# Side-chain replacements in a nanobody designed against FlgN

The target was the flagellar protein FlgN from a Tissierellia bacterium, possibly a single domain of it: MEELLRCKLKEANKFKELTQRINELSIKTEHVNVDSLIEERQGIIDNIDKINLTIKEEKSKEDYVETEEIKRINKEISRVFVKAYEIDNQIRKNINNELKTIKKILNHPDANTMFNIKI

The starting nanobody, numbered sequentially rather than by an antibody scheme: EVQLQASGGGLVQAGGSLRLSCAASGRISSSYSFAWFRQAPGKEREFVTAIFESLGFISYTDSVKGRFTISRDNAKNTVYLEMNSLKPEDTAVYYCATAKRFLMLSNTEEEGYDYWGQGTQVTVSS

Here is the predicted structure of the unmutated complex.
């Protein structure tokens, strides 16, 4: 169990780092390498999904015991994802503010449909 | 493109239970989050709950905490809302929604969701 959670924590830290890099590029309003970073982040999510399946199997064993170290690592994983979530929200807010500005400049009530923006 | 079909609504007495289902068709990945919203008569549509299971994020609006449970079956591309201890104020049309969430773990705002189901009516009688 502890080794699985340490692997998950490593993937969580990679997820946060990539999210920060995407945020830095999204501020520049340029799409250079953003798609490749988003795809790489999806690969990390797929790895976490595999780890979560193995964690679920280990937790279903009758002799499974949640130690204090397991609780500590799970808490750290949660902190990393909360931080990544905060950075992710900033990216979305930046994009939404850009869309609102484009609507005002174009004087167009439906700029979202016109540009077909998807995250 | 994604299509959502919500079902499982109906008429139930206060204190009763219902299970809503939201079946997704089309290209869905593990990076999609799902949410339930509801719209009571004469009110604006409001957030109920969301799930991004891959990263272990689930959120509930305060009025449903401890009574409602969201879950996802990735193999069936289906999201469930188990509603227990139902109250007359839970009477609404319930909508499921989804969006690709590379950027967010959950979102309580309607603008954060790209695809919407037609809704299912839940009526709780006193």
């Amino acid at each position: 169990m502890e080794e699985l959670l340490r692997c998950k924590l490593k993937e969580a830290n990679k997820f946060k780092e990539l999210t920060q890099r995407i945020n830095e590029l999204s501020i520049k309003t340029e799409h250079v390498n953003v798609d490749s970073l988003i795809e790489e982040r999806q690969g990390i999510i797929d790895n976490i999904d595999k780890i979560n399946l193995t964690i679920k199997e280990e937790k279903s064993k009758e002799d499974y015991v949640e130690t204090e170290e397991i609780k500590r690592i799970n808490k750290e994983i949660s902190r990393v994802f909360v931080k990544a979530y905060e950075i992710d929200n900033q990216i979305r807010k930046n994009i939404n503010n850009e869309l609102k500005t484009i609507k005002k400049i174009l004087n167009h009530p439906d700029a979202n449909t016109m540009f077909n923006i998807k995250i | 493109e994604v299509q959502l079909q919500a079902s499982g609504g109906g008429l139930v007495q206060a204190g009763g239970s219902l299970r809503l289902s939201c079946a997704a068709s089309g290209r869905i990945s593990s990076s999609y989050s799902f949410a339930w919203f509801r719209q009571a008569p004469g009110k604006e549509r409001e957030f109920v709950t969301a799930i991004f299971e891959s990263l272990g994020f689930i959120s509930y609006t305060d009025s449903v905490k401890g009574r409602f449970t969201i879950s996802r079956d990735n193999a069936k591309n289906t999201v469930y809302l188990e509603m227990n201890s139902l109250k007359p104020e839970d009477t609404a049309v319930y909508y499921c929604a989804t969006a690709k969430r590379f950027l967010m773990l959950s979102n309580t705002e309607e603008e954060g969701y790209d695809y919407w189901g037609q809704g299912t009516q839940v009526t709780v009688s006193s």

Every structure and binding effect described here was computed, not measured.

## Met104→Asn

We began in the nanobody's CDR3 with Met104→Asn. Methionine had no contacts we could trust, since the starting design could not be placed reliably on FlgN. The replacement was computed to be unfavorable. The mutant's placement was also uncertain, leaving no structural explanation, and the starting design remained the incumbent, our best so far.

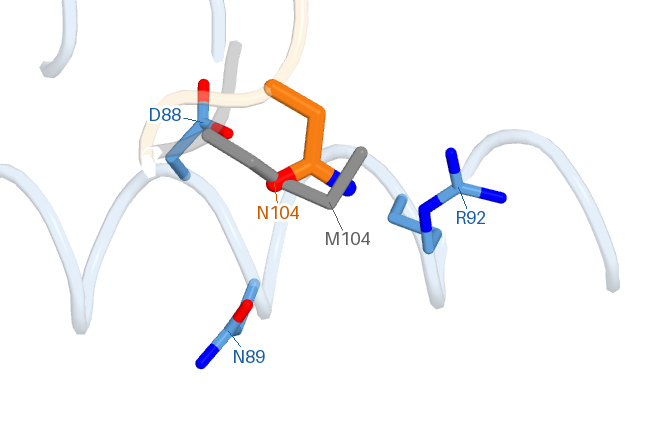
Met104→Asn near target Asp88, Asn89 and Arg92, with the old side chain gray, the new orange and target residues blue. In every panel, a dashed line is a polar contact in that particular model; a bond that most other predictions lack is treated as absent in the text.

## Leu55→Phe

Over in CDR2 came Leu55→Phe, again with no dependable contacts beforehand. This was expected to help greatly, and the mutant became the incumbent. The nanobody now had a credible pose, with Phe55 against the target's Phe15 and Phe81. A broad aromatic ring probably gave it an anchor on that hydrophobic surface.

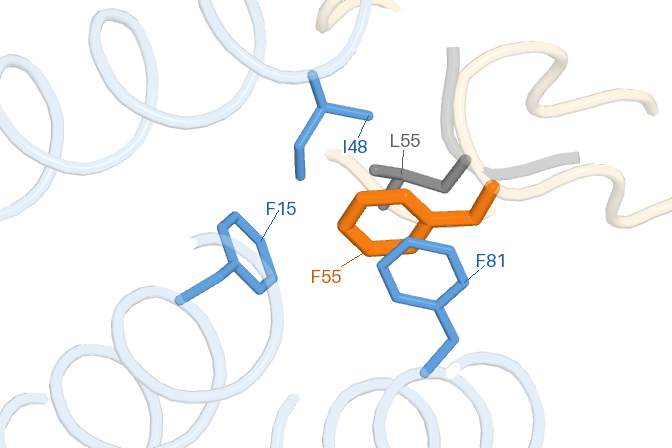
Leu55→Phe with target Phe15, Ile48 and Phe81.

## Met104→Pro

Back in CDR3, Met104→Pro replaced a side chain that only grazed the target's Asp88. The computed effect was about neutral, so the incumbent stayed. In a shifted pose, proline brushed FlgN's Tyr85. The nanobody gained a hydrogen bond to Gln42 and packing on Asp88 but lost its salt bridge to Arg92, changes that may have cancelled out.

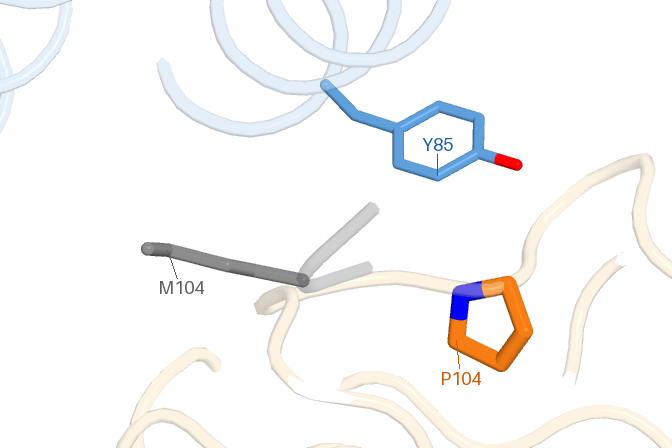
Met104→Pro near target Tyr85, with the old binder laid onto the new pose.

## Ser29→Thr and Ser106→Thr

The next mutant combined Ser29→Thr in CDR1 with Ser106→Thr in CDR3. Ser29 had hydrogen-bonded to the target's Gln42, and Ser106 had a backbone hydrogen bond to its Tyr85. Together they were expected to hurt, and neither was kept. Both bonds vanished as the pose moved, along with the salt bridge to FlgN's Arg92. New aromatic packing in CDR2 apparently could not compensate, though we could not divide the blame between the threonines.

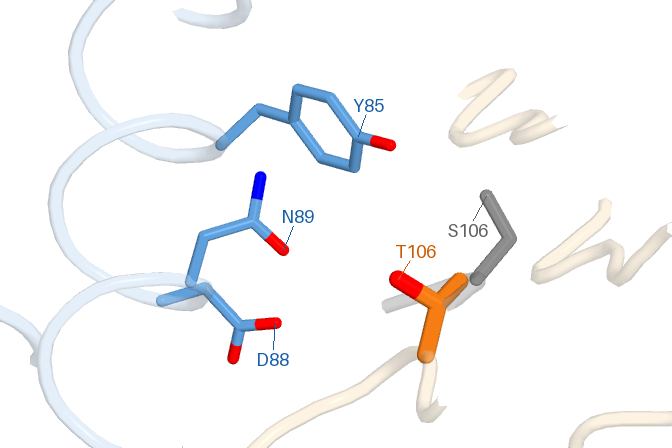
Ser106→Thr with target Tyr85, Asp88 and Asn89.

## Ser54→Asn

Consider CDR2's Ser54, which hydrogen-bonded to the target's Asp49 and, through its backbone, to Asn52. Ser54→Asn was computed to be strongly unfavorable and was dropped. No reliable pose survived. Asparagine can form hydrogen bonds too, so its extra bulk was a plausible problem.

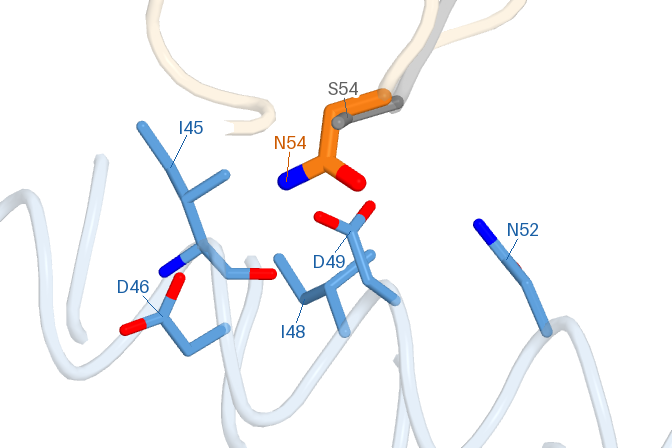
Ser54→Asn laid onto the earlier pose, near target Ile45, Asp46, Ile48, Asp49 and Asn52.

## Asn107→Leu

With Asn107→Leu, we changed a polar CDR3 residue resting against the target's Arg92. The replacement was computed to be favorable, giving us a new incumbent. Leucine lay against FlgN's Tyr85, whose ring likely suited a nonpolar partner. As the pose adjusted, the nanobody's Leu105 reached target Phe15, and its Leu103 took over from Phe102 on target Ile38.

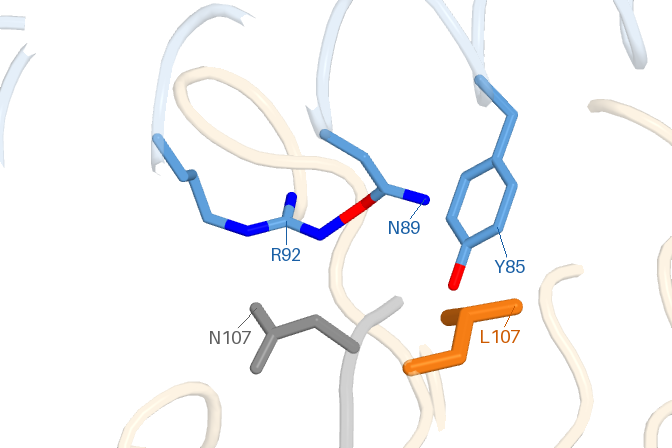
Asn107→Leu with target Tyr85, Asn89 and Arg92.

## Ser106→Leu

Next door, Ser106→Leu altered a serine that by now sat against the target's Arg92. This leucine was expected to hurt badly, and we kept serine. The mutant could no longer be positioned with confidence, perhaps because the loop had little room for a larger side chain there.

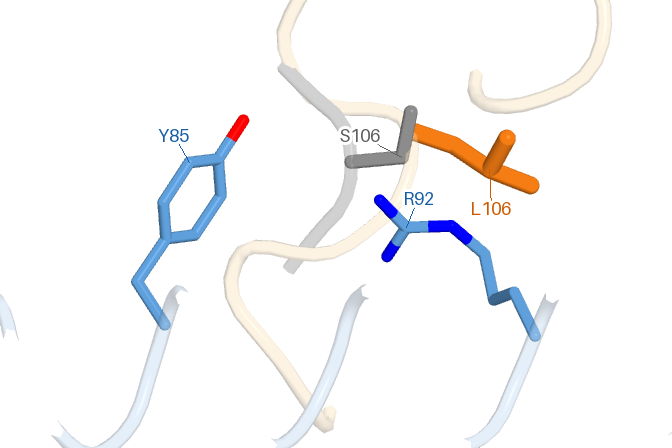
Ser106→Leu laid onto the earlier pose, near target Tyr85 and Arg92.

## Phe55→Leu

Phe55→Leu then reversed the earlier CDR2 replacement, removing a ring that touched the target's Phe15, Ile45 and Phe81. The computed effect was highly unfavorable, so phenylalanine stayed. Leucine still reached both target rings but missed Ile45. Hydrophobicity alone seemed insufficient; the ring's size and flat shape probably mattered.

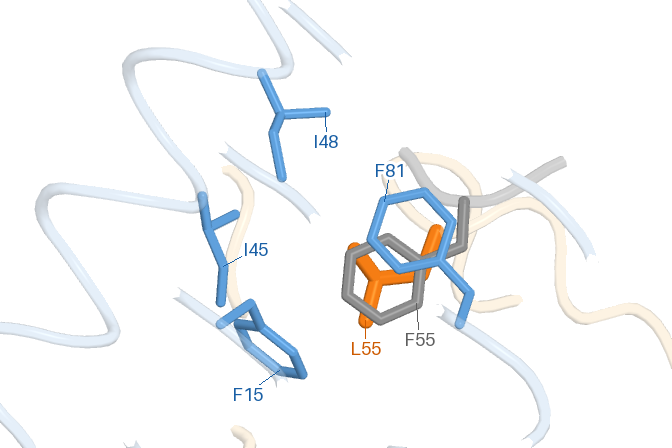
Phe55→Leu with target Phe15, Ile45, Ile48 and Phe81.

## Met104→Pro with Leu107 present

We revisited Met104→Pro, now that the methionine leaned on the target's Arg92. Here it was expected to hurt and was not retained. Proline found no lasting contact, and the pose moved. The nanobody's Leu103 left target Ile38, and Leu105 lost its backbone hydrogen bond to target Asp88, suggesting that the rigid residue had displaced its neighbors.

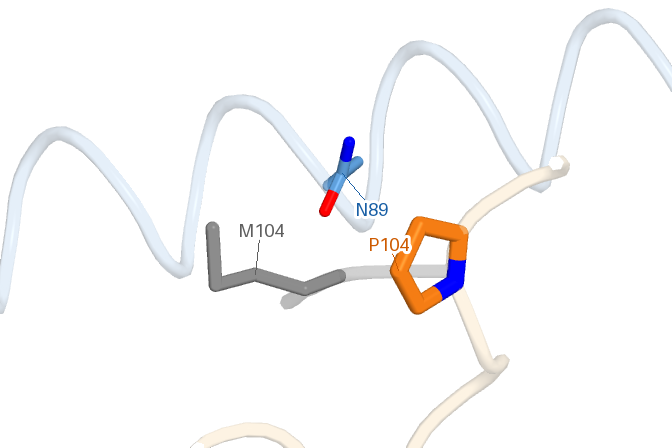
Met104→Pro near target Asn89, with the old binder laid onto the new pose.

## Leu103→Asn and Met104→Pro

Another mutant paired Leu103→Asn with Met104→Pro. Leu103 had nestled against the target's Ile38 and made a backbone hydrogen bond to its Arg41, while Met104 touched its Arg92. The pair was computed to be very unfavorable, leaving the incumbent in place. No trustworthy pose emerged. Proline alone had cost less, so putting a polar amide at a hydrophobic contact probably added to the damage.

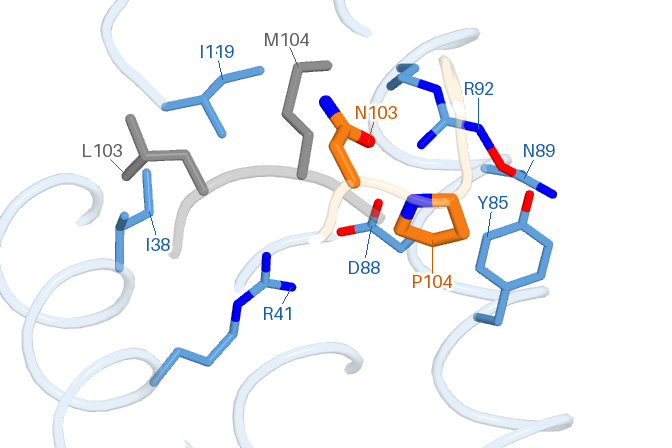
Leu103→Asn and Met104→Pro laid onto the earlier pose, near target Ile38, Arg41, Tyr85, Asp88 and Arg92.

## Phe102→Ser and Ser106→Arg

Still in CDR3, Phe102→Ser and Ser106→Arg replaced residues lying against the target's Gln42 and Arg92, respectively. This combination was expected to hurt severely and was discarded. Ser102 hydrogen-bonded to FlgN's Arg41 and Gln42, but Arg106 brought positive charge beside its Arg92, and the nanobody's Phe57 lost hold of target Phe81 and Val82. Repulsion, crowding or the missing ring could each have contributed.

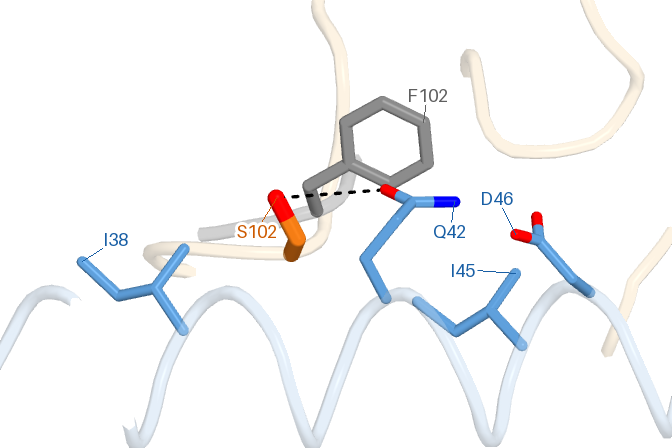
Phe102→Ser with target Ile38, Gln42, Ile45 and Asp46.

## Ser54→Ala

What about Ser54→Ala? The nanobody's serine still bonded to the target's Asp49 and Asn52. Removing its hydroxyl was computed to be unfavorable, and the incumbent held. Alanine kept the backbone bond to Asn52 but lost the bond to Asp49, a likely cost when nothing made up for it.

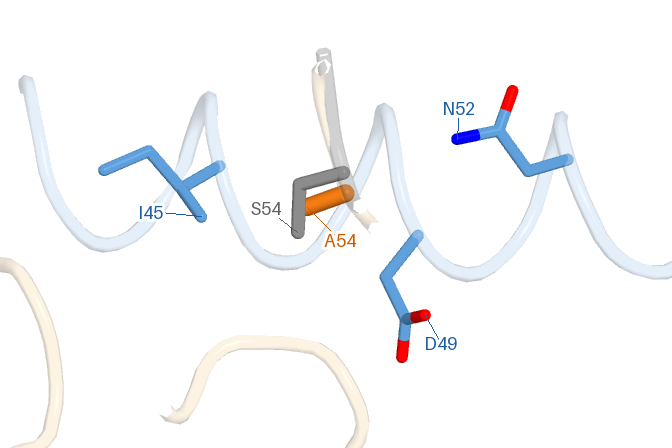
Ser54→Ala with target Ile45, Asp49 and Asn52.

## Ser54→Asn with Leu107 present

We also retried Ser54→Asn, replacing that same partner of the target's Asp49 and Asn52. It was expected to hurt greatly and was set aside. Once more the placement became unreliable, consistent with a cramped site.

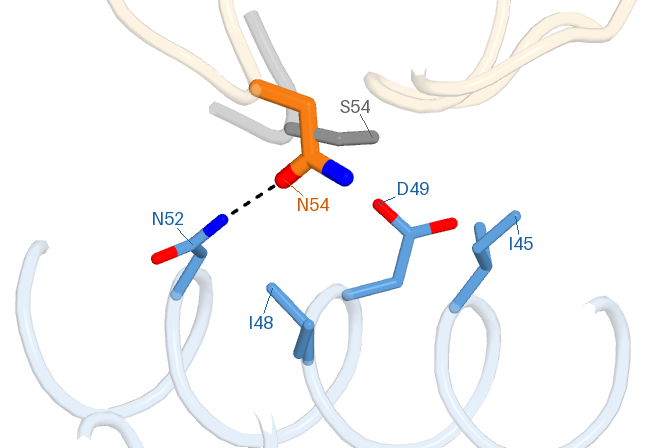
Ser54→Asn with target Ile45, Ile48, Asp49 and Asn52.

## Ser54→Ala and Met104→Pro

Then Ser54→Ala and Met104→Pro came together, removing the serine bonded to target Asp49 and Asn52 and the methionine touching target Arg92. Although each alone had been expected to hurt this incumbent, the pair was computed to be favorable, and both were kept. Ala54's backbone bonded to FlgN's Lys8 and Asn52, while Pro104 rested on its Arg92. The nanobody's Ser30 gained bonds to target Asp49 and Asn52, and its Phe52 reached target Phe81. Ser30 may have covered for the lost hydroxyl, but the contacts did not reveal why this took both replacements.

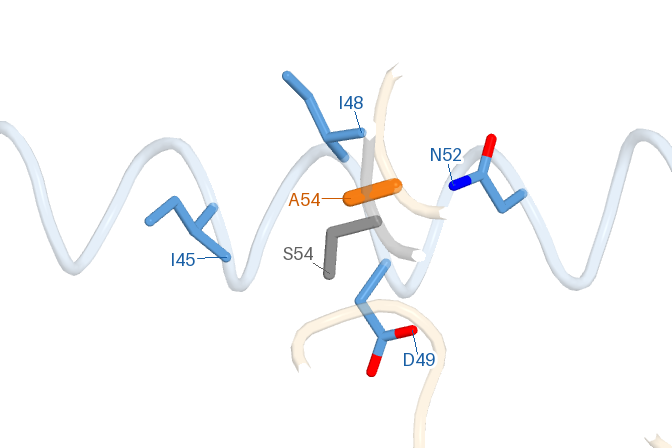
Ser54→Ala with target Ile45, Ile48, Asp49 and Asn52.

## Arg101→Leu

Arg101→Leu changed a CDR3 residue whose backbone hydrogen-bonded to the target's Gln42. The replacement was computed to be strongly unfavorable, so arginine stayed. That bond survived, and only the packing of the nanobody's Glu109 on target Arg92 disappeared. The contacts did not explain so large an effect.

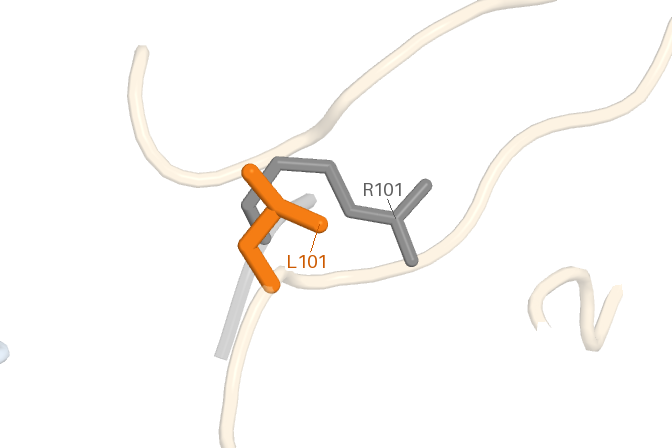
Arg101→Leu, with no target residue close enough to be drawn.

## What FlgN wanted from a binder

The best design carried Ser54→Ala, Leu55→Phe, Met104→Pro and Asn107→Leu. It had a confidently modelled interface and was expected to bind far better than the start: EVQLQASGGGLVQAGGSLRLSCAASGRISSSYSFAWFRQAPGKEREFVTAIFEAFGFISYTDSVKGRFTISRDNAKNTVYLEMNSLKPEDTAVYYCATAKRFLPLSLTEEEGYDYWGQGTQVTVSS

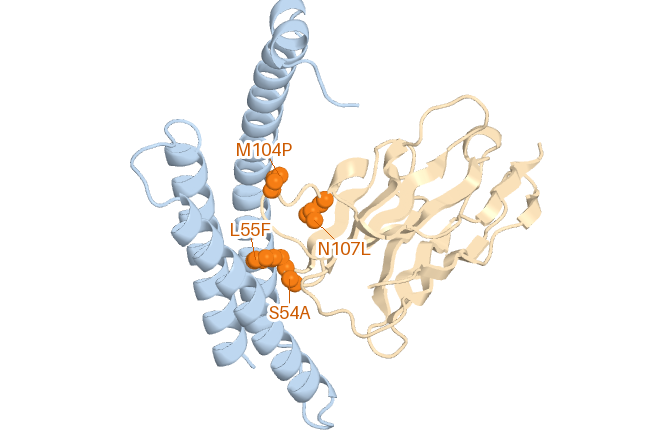
The final complex, with FlgN pale blue, the nanobody pale orange and the changed side chains as orange spheres.

The predictions favored covering FlgN's hydrophobic helical surface, above all with an aromatic ring at nanobody position 55, against target Ala12, Phe15, Ile48 and Phe81. The nanobody's Phe52, Phe57, Leu105 and Leu107 extended that cover around target Phe81 and Tyr85, while its Phe102 and Leu103 met target Ile38. Polar contacts completed the modelled interface: Ser30 with target Asp49 and Asn52, Glu109 in a salt bridge with target Arg92, and backbone hydrogen bonds from both CDR2 and CDR3.

The predictions also favored small residues at nanobody positions 54 and 106, and keeping Arg101. They argued against leucine at 55 and, less certainly, against a polar residue at 103 or positive charge beside FlgN's Arg92. Ala54 and Pro104 were expected to help only as a pair.